A lysine on one helix of the bacterial protein AttT marks the site for this binder, offering a positive charge at its tip and a hydrocarbon stem for nonpolar contact. Next to it runs a loop rich in glutamine and glycine. Interface quality is predicted throughout, from computed structures, and no outcome here has been checked by experiment.

Target sequence: MRNYKVVENKIPLKTYQNLRIDCGLSSKTDKASEIGLKNSIHSMMIEFENKIIGMGRIVGDGGCFCQIVDICILPQHQGQGLGKVIMKNLSDFINMNLPESCYVSLIADGDASFLYEKFGFKDTMPESKGMYLKKQK

Starting binder: GLEELKAQQREAIQGFKELKAIVEELKAKGNNEEIEDMLFDLDDGIRVNEKSAKNGTEALLAAAVPLAIPFVAAMRQEIAEYIERNQ

The two are predicted to dock like this:
Amino acid sequence: MRNYKVVENKIPLKTYQNLRIDCGLSSKTDKASEIGLKNSIHSMMIEFENKIIGMGRIVGDGGCFCQIVDICILPQHQGQGLGKVIMKNLSDFINMNLPESCYVSLIADGDASFLYEKFGFKDTMPESKGMYLKKQK
Amino acid sequence: GLEELKAQQREAIQGFKELKAIVEELKAKGNNEEIEDMLFDLDDGIRVNEKSAKNGTEALLAAAVPLAIPFVAAMRQEIAEYIERNQ
């Protein structure tokens, strides 16, 4: 990887919030971000020329149910093989640190499912559906 | 301007496609994990650049095209080194 570096530190609050917005994801409040980042099981970032340009996180109970969240890469840095770098890092953590029978899920946005399928993720349909609720207040 | 960025992006897409054709020929002679990784990266480069060619703003293209061009060059070198190692 040219000039790209993986960093496995806790994601700073402002970095997290800026990446979500700049990658086209919904914003999170300061309170939600502080709680979420503190409770991550694993987090990683990609650095390019001293700027953070991508991230990934794993959340959950660390035993029975976990979820990959917040995979994003700044649009100008997409198409550089970085999605594979993120997924390799997260997959390695899962294989080394989560016990047998742990259910690891994610929600694939747009046409990104081909990336996740490369790492063994499968569609839950038709047996199950993903469902969501967004807390407003 | 925008038309020059689009022309450069079309060149990058063409570069990725030419390299993909070369790696597909290597795959036909003997597939392995390294070949699959190269094809994945080439497909990713094609997909992203074709999407932004269709839908990208000038600001996005101005930031992304300068990164895509050296990536094509890097992939070309990687493939050439693979061929040399496996001759």
């Amino acid at each position: 990887m040219r000039n790209y570096k993986v960093v496995e530190n806790k994601i700073p609050l402002k970095t997290y919030q800026n990446l979500r917005i700049d990658c086209g994801l919904s914003s999170k409040t300061d309170k939600a971000s502080e709680i979420g980042l503190k409770n991550s099981i694993h987090s990683m970032m990609i650095e390019f020329e001293n700027k953070i340009i991508g991230m990934g996180r794993i959340v959950g109970d660390g035993g029975c149910f976990c979820q990959i969240v917040d995979i994003c890469i700044l649009p100008q840095h997409q198409g550089q093989g970085l999605g594979k770098v993120i997924m390799k890092n997260l997959s390695d953590f899962i294989n080394m640190n989560l016990p047998e029978s742990c259910y690891v899920s994610l929600i694939a946005d747009g046409d990104a499912s081909f990336l996740y399928e490369k790492f063994g993720f499968k569609d839950t349909m038709p047996e199950s559906k993903g469902m969501y609720l967004k807390k407003q207040k | 301007g925008l038309e020059e960025l689009k022309a450069q992006q079309r060149e990058a897409i063409q570069g990725f496609k030419e390299l993909k054709a070369i790696v597909e020929e290597l795959k036909a002679k003997g597939n392995n994990e390294e070949i699959e990784d190269m094809l994945f990266d080439l497909d990713d480069g094609i997909r992203v650049n074709e999407k932004s060619a269709k839908n990208g703003t000038e600001a996005l293209l101005a930031a992304a095209v300068p990164l895509a061009i050296p990536f094509v060059a890097a992939m070309r070198q990687e493939i050439a080194e693979y061929i040399e190692r496996n001759q």

The binder is a helical miniprotein of 87 residues. Its second helix faces that lysine, target K84, along with target D111, F114, L115 and K118. Its third helix follows the target from P75 to Q80 and reaches target R2 and F48. Each candidate makes replacements in the current lead, at first the starting binder, and is compared with it.

## Candidate 1: D44N/L67H

Binder D44 only grazes target G79, Q80, G81 and F114. Binder L67 lies against target F48, Q76 and H77, with a backbone hydrogen bond to Q80. Predicted affinity falls sharply. N44 stays peripheral, while H67 keeps F48 and H77 but loses Q76 and the hydrogen bond. Histidine may fit less well than leucine, though the lost charge at 44 could also matter.

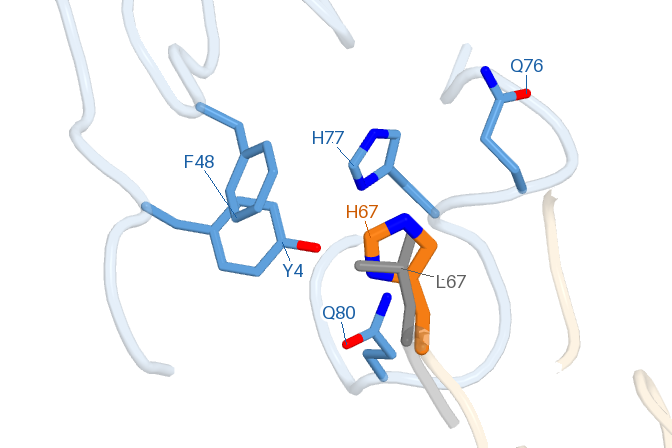
L67H near target F48, Q76, H77 and Q80, with the old side chain gray, the new one orange and target residues blue. In every panel, a dashed line is a polar contact in that particular model; only those that persist from model to model count as bonds in the text.

## Candidate 2: A63Q/L67M

Binder A63 rests against target Q76, which L67 also touches. Predicted binding is reduced. Q63 adds a hydrogen bond to Q76, while M67 loses Q76 and keeps the other leucine contacts. An exposed hydrogen bond competes with water and may not repay the looser packing.

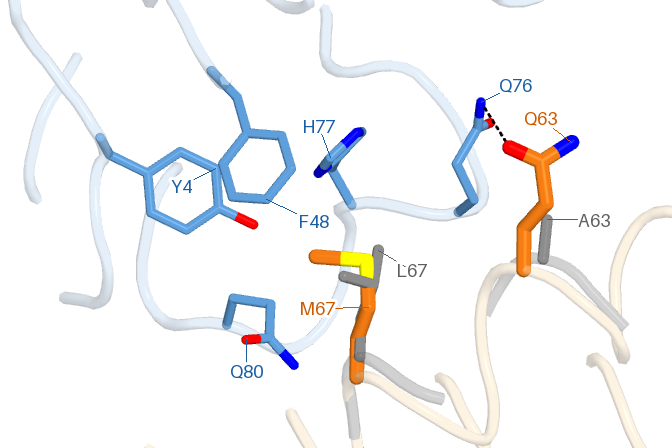
L67M and A63Q with target F48, Q76, H77 and Q80.

## Candidate 3: A68G/P70L

Both binder positions are marginal, with A68 brushing target Q80 and P70 brushing target R2. Predicted affinity is much lower. Neither new residue holds a target contact, which hardly explains so large a drop. Glycine may destabilize the third helix.

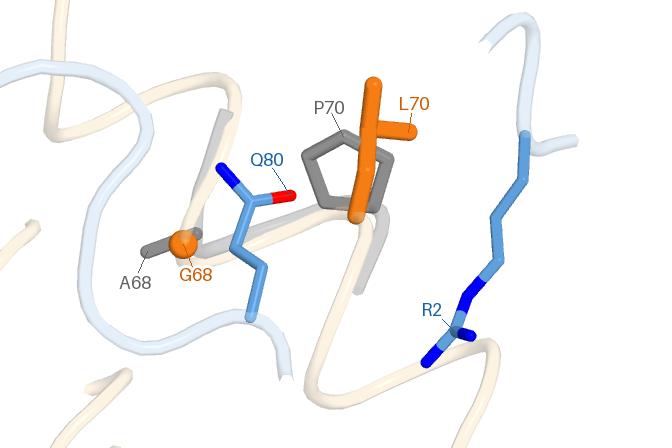
A68G and P70L with target R2 and Q80.

## Candidate 4: R47E/F71L

Binder R47 forms a salt bridge with target D111 and leans on F114, while binder F71 covers target G79 and Q80. The pair is predicted to impair binding. E47 has no lasting contact, and L71 retains only Q80. Losing the salt bridge and losing the ring over the glycine are both plausible costs.

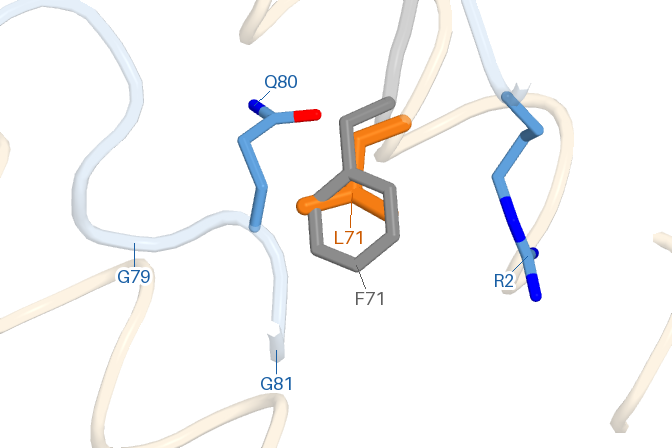
F71L with target R2, G79, Q80 and G81.

## Candidate 5: R47M/A64F

Binder R47 again gives up its place by target D111 and F114, and binder A64 sits against target Q76. Predicted affinity falls. M47 keeps F114 but cannot form the salt bridge. F64 finds no partner beyond Q76, and binder L67 loses its hydrogen bond to target Q80, suggesting that the added bulk shifts the helix.

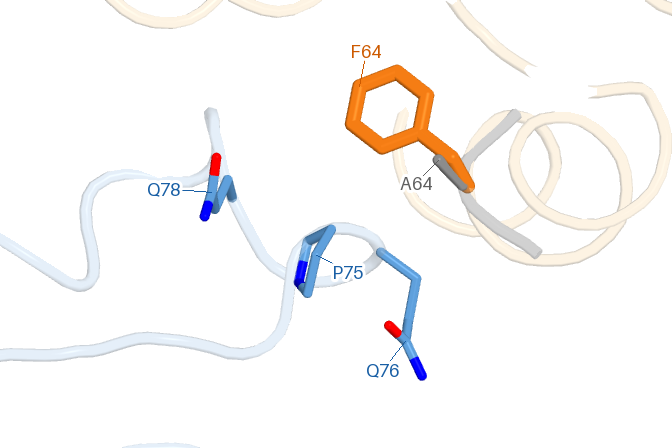
A64F with target P75, Q76 and Q78.

## Candidate 6: A64M/P70F

Larger hydrophobic residues replace binder A64, which touches target Q76, and P70, at the fringe of target R2. This is predicted to be harmful. M64 still meets only Q76, and F70 makes no stable contact. Both seem to add nonpolar surface that the target does little to bury.

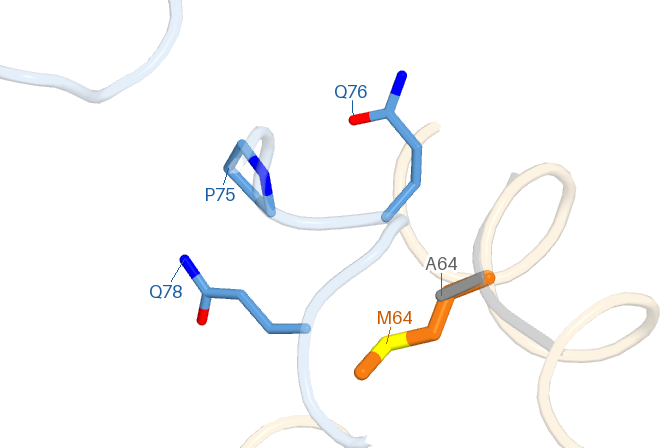
A64M with target P75, Q76 and Q78.

## Candidate 7: L67F/P70I

Binder L67 contacts target F48, Q76, H77 and Q80, while P70 just reaches target R2. Predicted affinity is lower. F67 touches the same residues as leucine but lacks the backbone hydrogen bond, and I70 sits clear of the target. Binder L60 also loses target Q76, so the ring may be nudging the helix out of place.

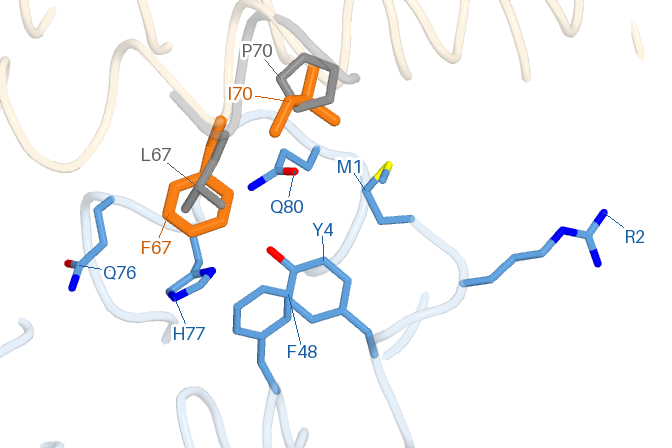
L67F and P70I with target R2, F48, Q76, H77 and Q80.

## Candidate 8: A63M/F71L

Binder A63 meets target Q76, and binder F71 spans target G79 and Q80. Predicted binding is reduced. M63 gains no new partner, L71 again misses G79, and binder L67 slips off target F48. Glycine leaves the loop backbone exposed, and a flat ring probably covers it better than a branched chain does.

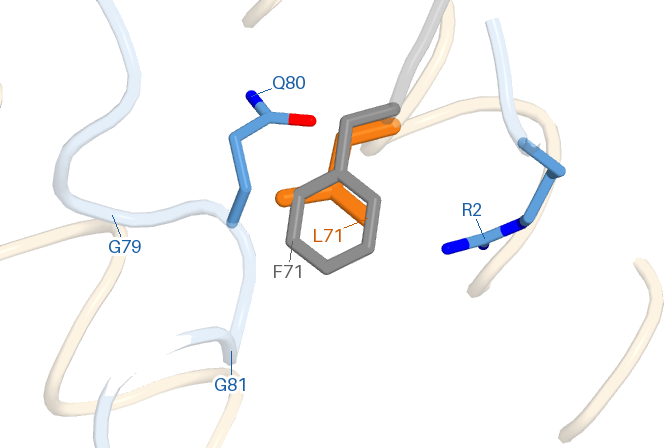
F71L with target R2, G79, Q80 and G81.

## Candidate 9: Q8K/A64S

Binder Q8, on the first helix, has no regular target contact, while A64 touches target Q76. Predicted affinity rises. K8 stays out of the interface and S64 keeps Q76. Elsewhere, binder D44 now settles against target G79 and hydrogen bonds to the backbone of G81. That closer fit may explain the gain, though neither replacement can be credited alone. This candidate becomes the current lead.

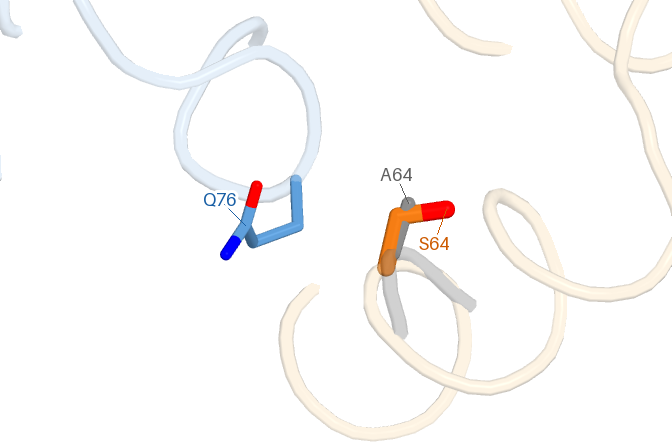
A64S with target Q76.

## Candidate 10: D37Y/F71W

Binder D37 holds target K84 through a salt bridge and a backbone hydrogen bond. In the current lead, F71 touches target R2 as well as G79 and Q80. The replacements are predicted to impair binding. Y37 lies against target K84 and K118 without either bond, while W71 keeps R2 and Q80 and hydrogen bonds to the G79 backbone. Binder F40 loses both lysines and binder D44 loses its packing with G79, so the larger rings may crowd their neighbors.

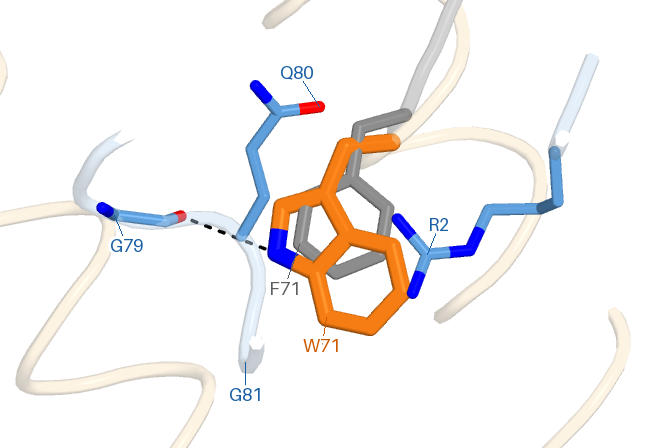
F71W with target R2, G79, Q80 and G81.

## Candidate 11: D37Y/A63S

Binder D37 is bonded to target K84, and A63 adjoins target Q76. Predicted affinity is lower. Y37 touches target K84 and F119, S63 keeps Q76, and binder E36 gains a salt bridge with target K118. However, binder F40 loses K118, and binder D44 loses its hold on target G79 and G81. Tyrosine appears to be a poor substitute for an acid among these lysines.

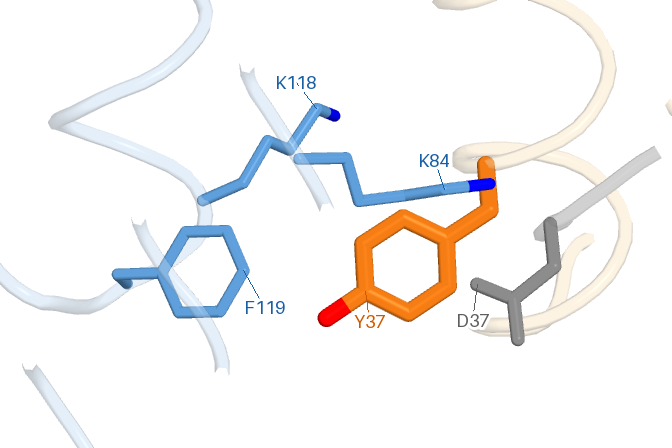
D37Y with target K84, K118 and F119.

## Candidate 12: S52T/P70A

Neither binder S52 nor P70 has a persistent target contact in the current lead. Predicted binding is improved. T52 and A70 have none either, so contacts do not explain the result. Alanine may steady the helix by restoring the backbone hydrogen bond that proline cannot donate. Larger residues at 70 brought no gain in their pairings, however, and T52 may contribute. Both replacements enter the current lead.

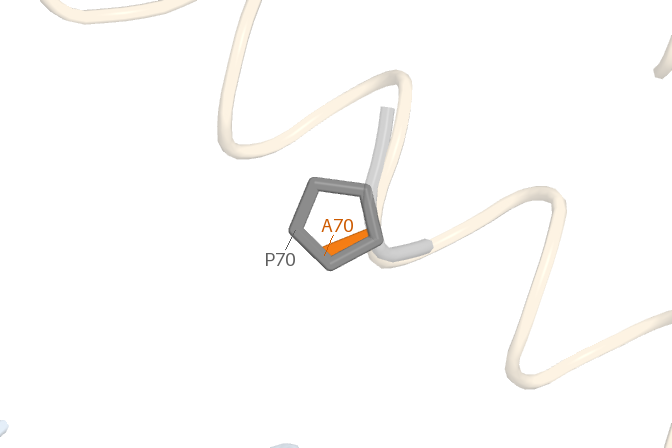
P70A, with no target residue close enough to be drawn.

## Candidate 13: F40Y/F71A

Binder F40 nestles among target K84, F114 and L115, and F71 covers target R2, G79 and Q80. Predicted affinity falls. Y40 keeps those partners and adds target G81, but A71 only skims Q80. Binder A74 loses R2, and binder D37 loses a salt bridge that it makes with target K118 in the current lead. The surface left uncovered at 71 is a likely cost.

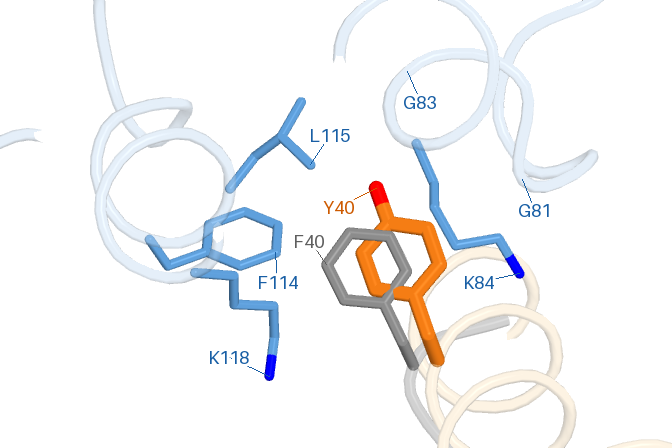
F40Y with target G81, K84, F114, L115 and K118.

## Candidate 14: D37V/R47E

In the current lead, binder D37 has a backbone hydrogen bond with target K84 and a salt bridge with K118, while R47 rests on target F114. The pair is predicted to be very harmful. V37 merely touches K84, E47 puts a negative charge near target D111, and binder A74 loses target R2. An attraction is removed and a repulsion added, which probably accounts for the large drop.

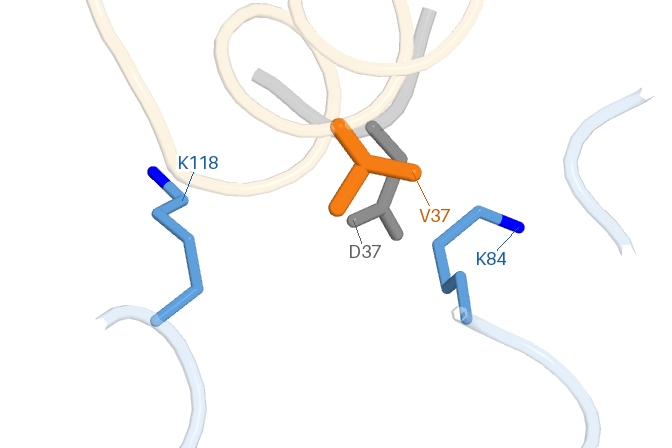
D37V with target K84 and K118.

## Candidate 15: S64A/L67N

Binder S64, against target Q76, returns to alanine. Binder L67 now contacts target F48 and H77 and keeps its backbone hydrogen bond to Q80. Predicted binding is reduced. A64 still touches Q76, while N67 trades all the leucine contacts for a hydrogen bond to the Q76 backbone. Binder A74 also loses target R2. A short polar side chain seems unable to replace the hydrophobic packing.

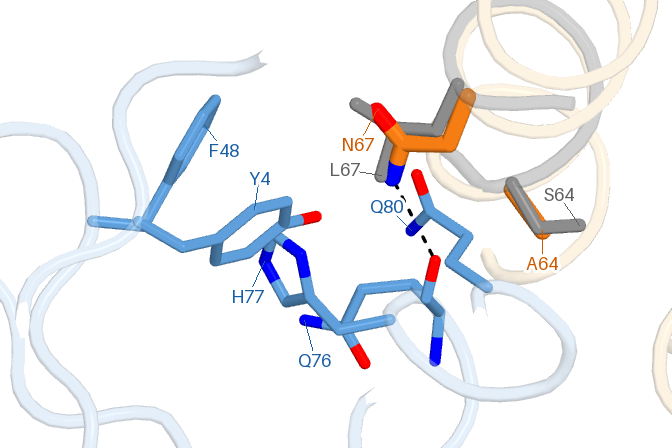
L67N and S64A with target F48, Q76, H77 and Q80.

## Candidate 16: R47D/A68K

Binder R47 lies on target F114, and A68 makes glancing contact with target Q80. Predicted affinity drops steeply. D47 sits near the like charge of target D111, and K68 hydrogen bonds to the backbone of target Q78. Binder K51 gains a salt bridge with D111 and binder L67 regains target Q76. Yet binder F40 loses F114, and the hydrogen bonds from binder D44 to target G81 and from L67 to Q80 disappear. Repulsion and a disturbed fit along the loop probably outweigh the gains.

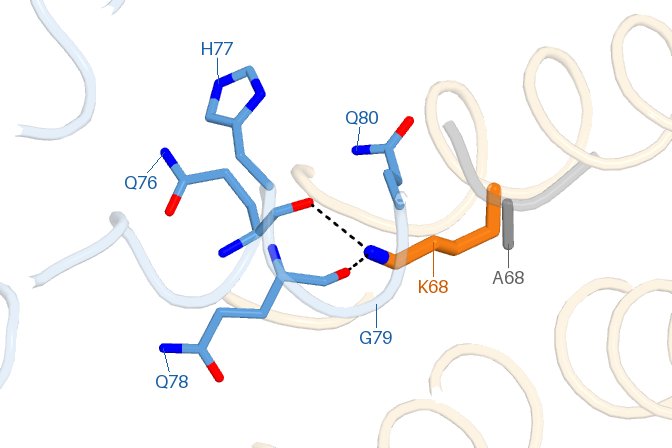
A68K with target Q76, H77, Q78, G79 and Q80.

## Candidate 17: F40M/M75L

Binder F40 contacts target K84, F114 and L115, while binder M75 has no consistent target contact. Predicted affinity is higher. M40 lies along target K84 and K118, leaving F114 and L115, and L75 stays outside the interface. Binder E36 gains a salt bridge with K118, and binder D37 moves its own from K118 to target K88, although binder L67 loses target F48. Flexible methionine may let the acids pair better with the lysines, but L75 could also help within the fold. This is now the current lead.

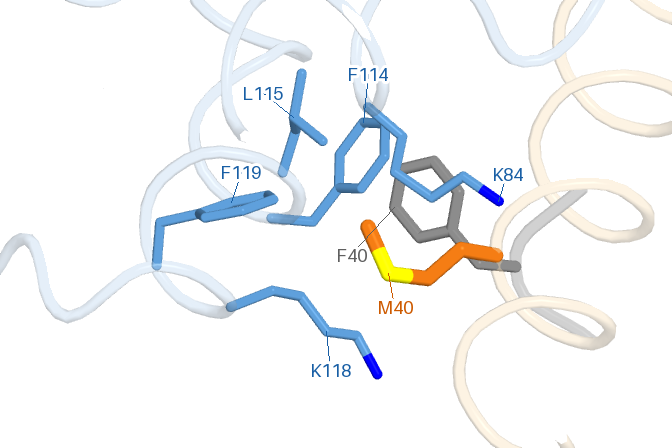
F40M with target K84, F114, L115, K118 and F119.

## Candidate 18: L60R/L67D

Binder L60 rests against target P75 and Q76, and L67 touches target H77 and hydrogen bonds through the backbone to Q80. Predicted binding is greatly reduced. R60 hardly reaches P75, and D67 turns to a salt bridge with target R2. Binder A63 and S64 both lose Q76, and binder F71 loses R2. Without its leucines, the third helix appears to lift off the target.

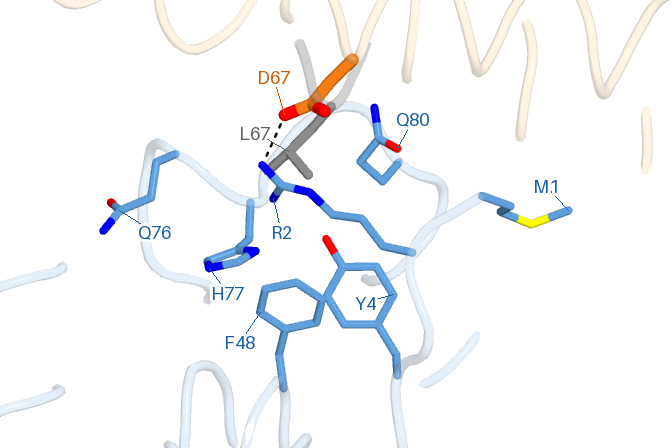
L67D with target R2, F48, Q76, H77 and Q80.

## Candidate 19: L60K/F71M

Binder L60 covers target P75 and Q76, and F71 lies across target R2, G79 and Q80. The replacements are predicted to impair binding severely. K60 keeps no firm contact, and M71 retains only Q80. Hydrophobic cover is lost toward both ends of the helix's contact strip, the likely cause of the large fall.

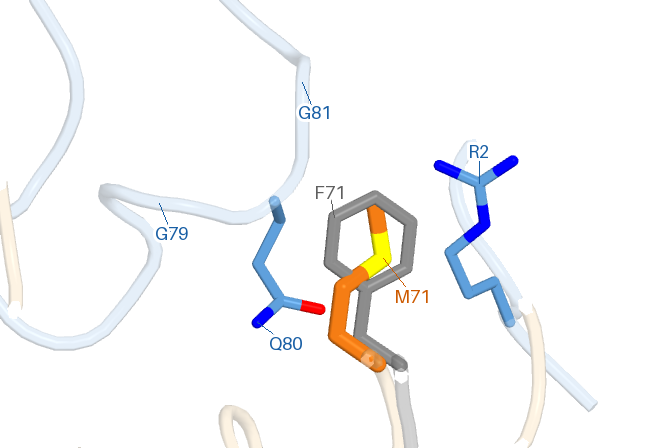
F71M with target R2, G79, Q80 and G81.

## The best design

Candidate 17 is the best overall, carrying Q8K/F40M/S52T/A64S/P70A/M75L. Its interface is modelled with confidence, and its predicted affinity is much higher than that of the starting binder.

Final sequence: GLEELKAKQREAIQGFKELKAIVEELKAKGNNEEIEDMLMDLDDGIRVNEKTAKNGTEALLAASVPLAIAFVAALRQEIAEYIERNQ

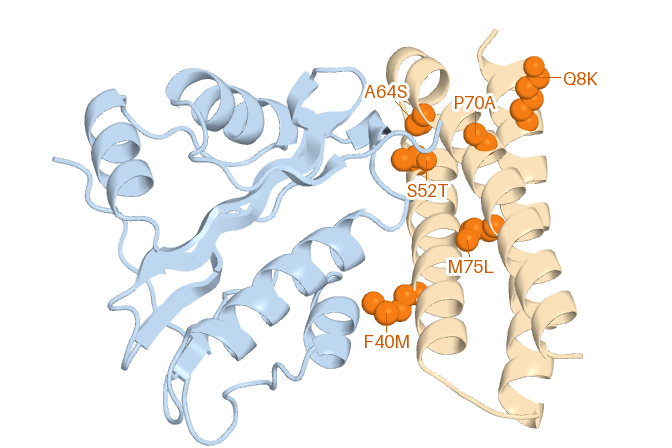
The whole final complex, with the target pale blue, the binder pale orange and the side chains that differ from the start as orange spheres.

## What the target wants

Replacements were tested in pairs, so preferences at single positions are inferences. On the second helix, the predictions favor acids at binder 36, 37 and 41, facing target K118, K88 and K84 respectively, with methionine at 40 along the lysine stems. Binder D44 hydrogen bonds to the backbone of target Q80 and G81, and binder V48 covers target Q78 and G79. Arginine is favored at binder 47, beside target F114 and near D111.

On the third helix, the predictions favor leucine at binder 60 against target P75 and Q76, leucine at 67 against target H77, and phenylalanine at 71 across target R2, G79 and Q80. Small residues suit the positions between them: alanine at 63 and serine at 64, both facing target Q76, and alanine at 68 and 70.

The predictions disfavor an acid at binder 47, loss of the acid at 37, charged or polar residues at 60 and 67, and bulk at 63, 64 or 70. Every candidate that replaces binder L67 or F71 has lower predicted affinity, even with a similar side chain. A new hydrogen bond or salt bridge is not predicted to be enough when it comes at the expense of this packing.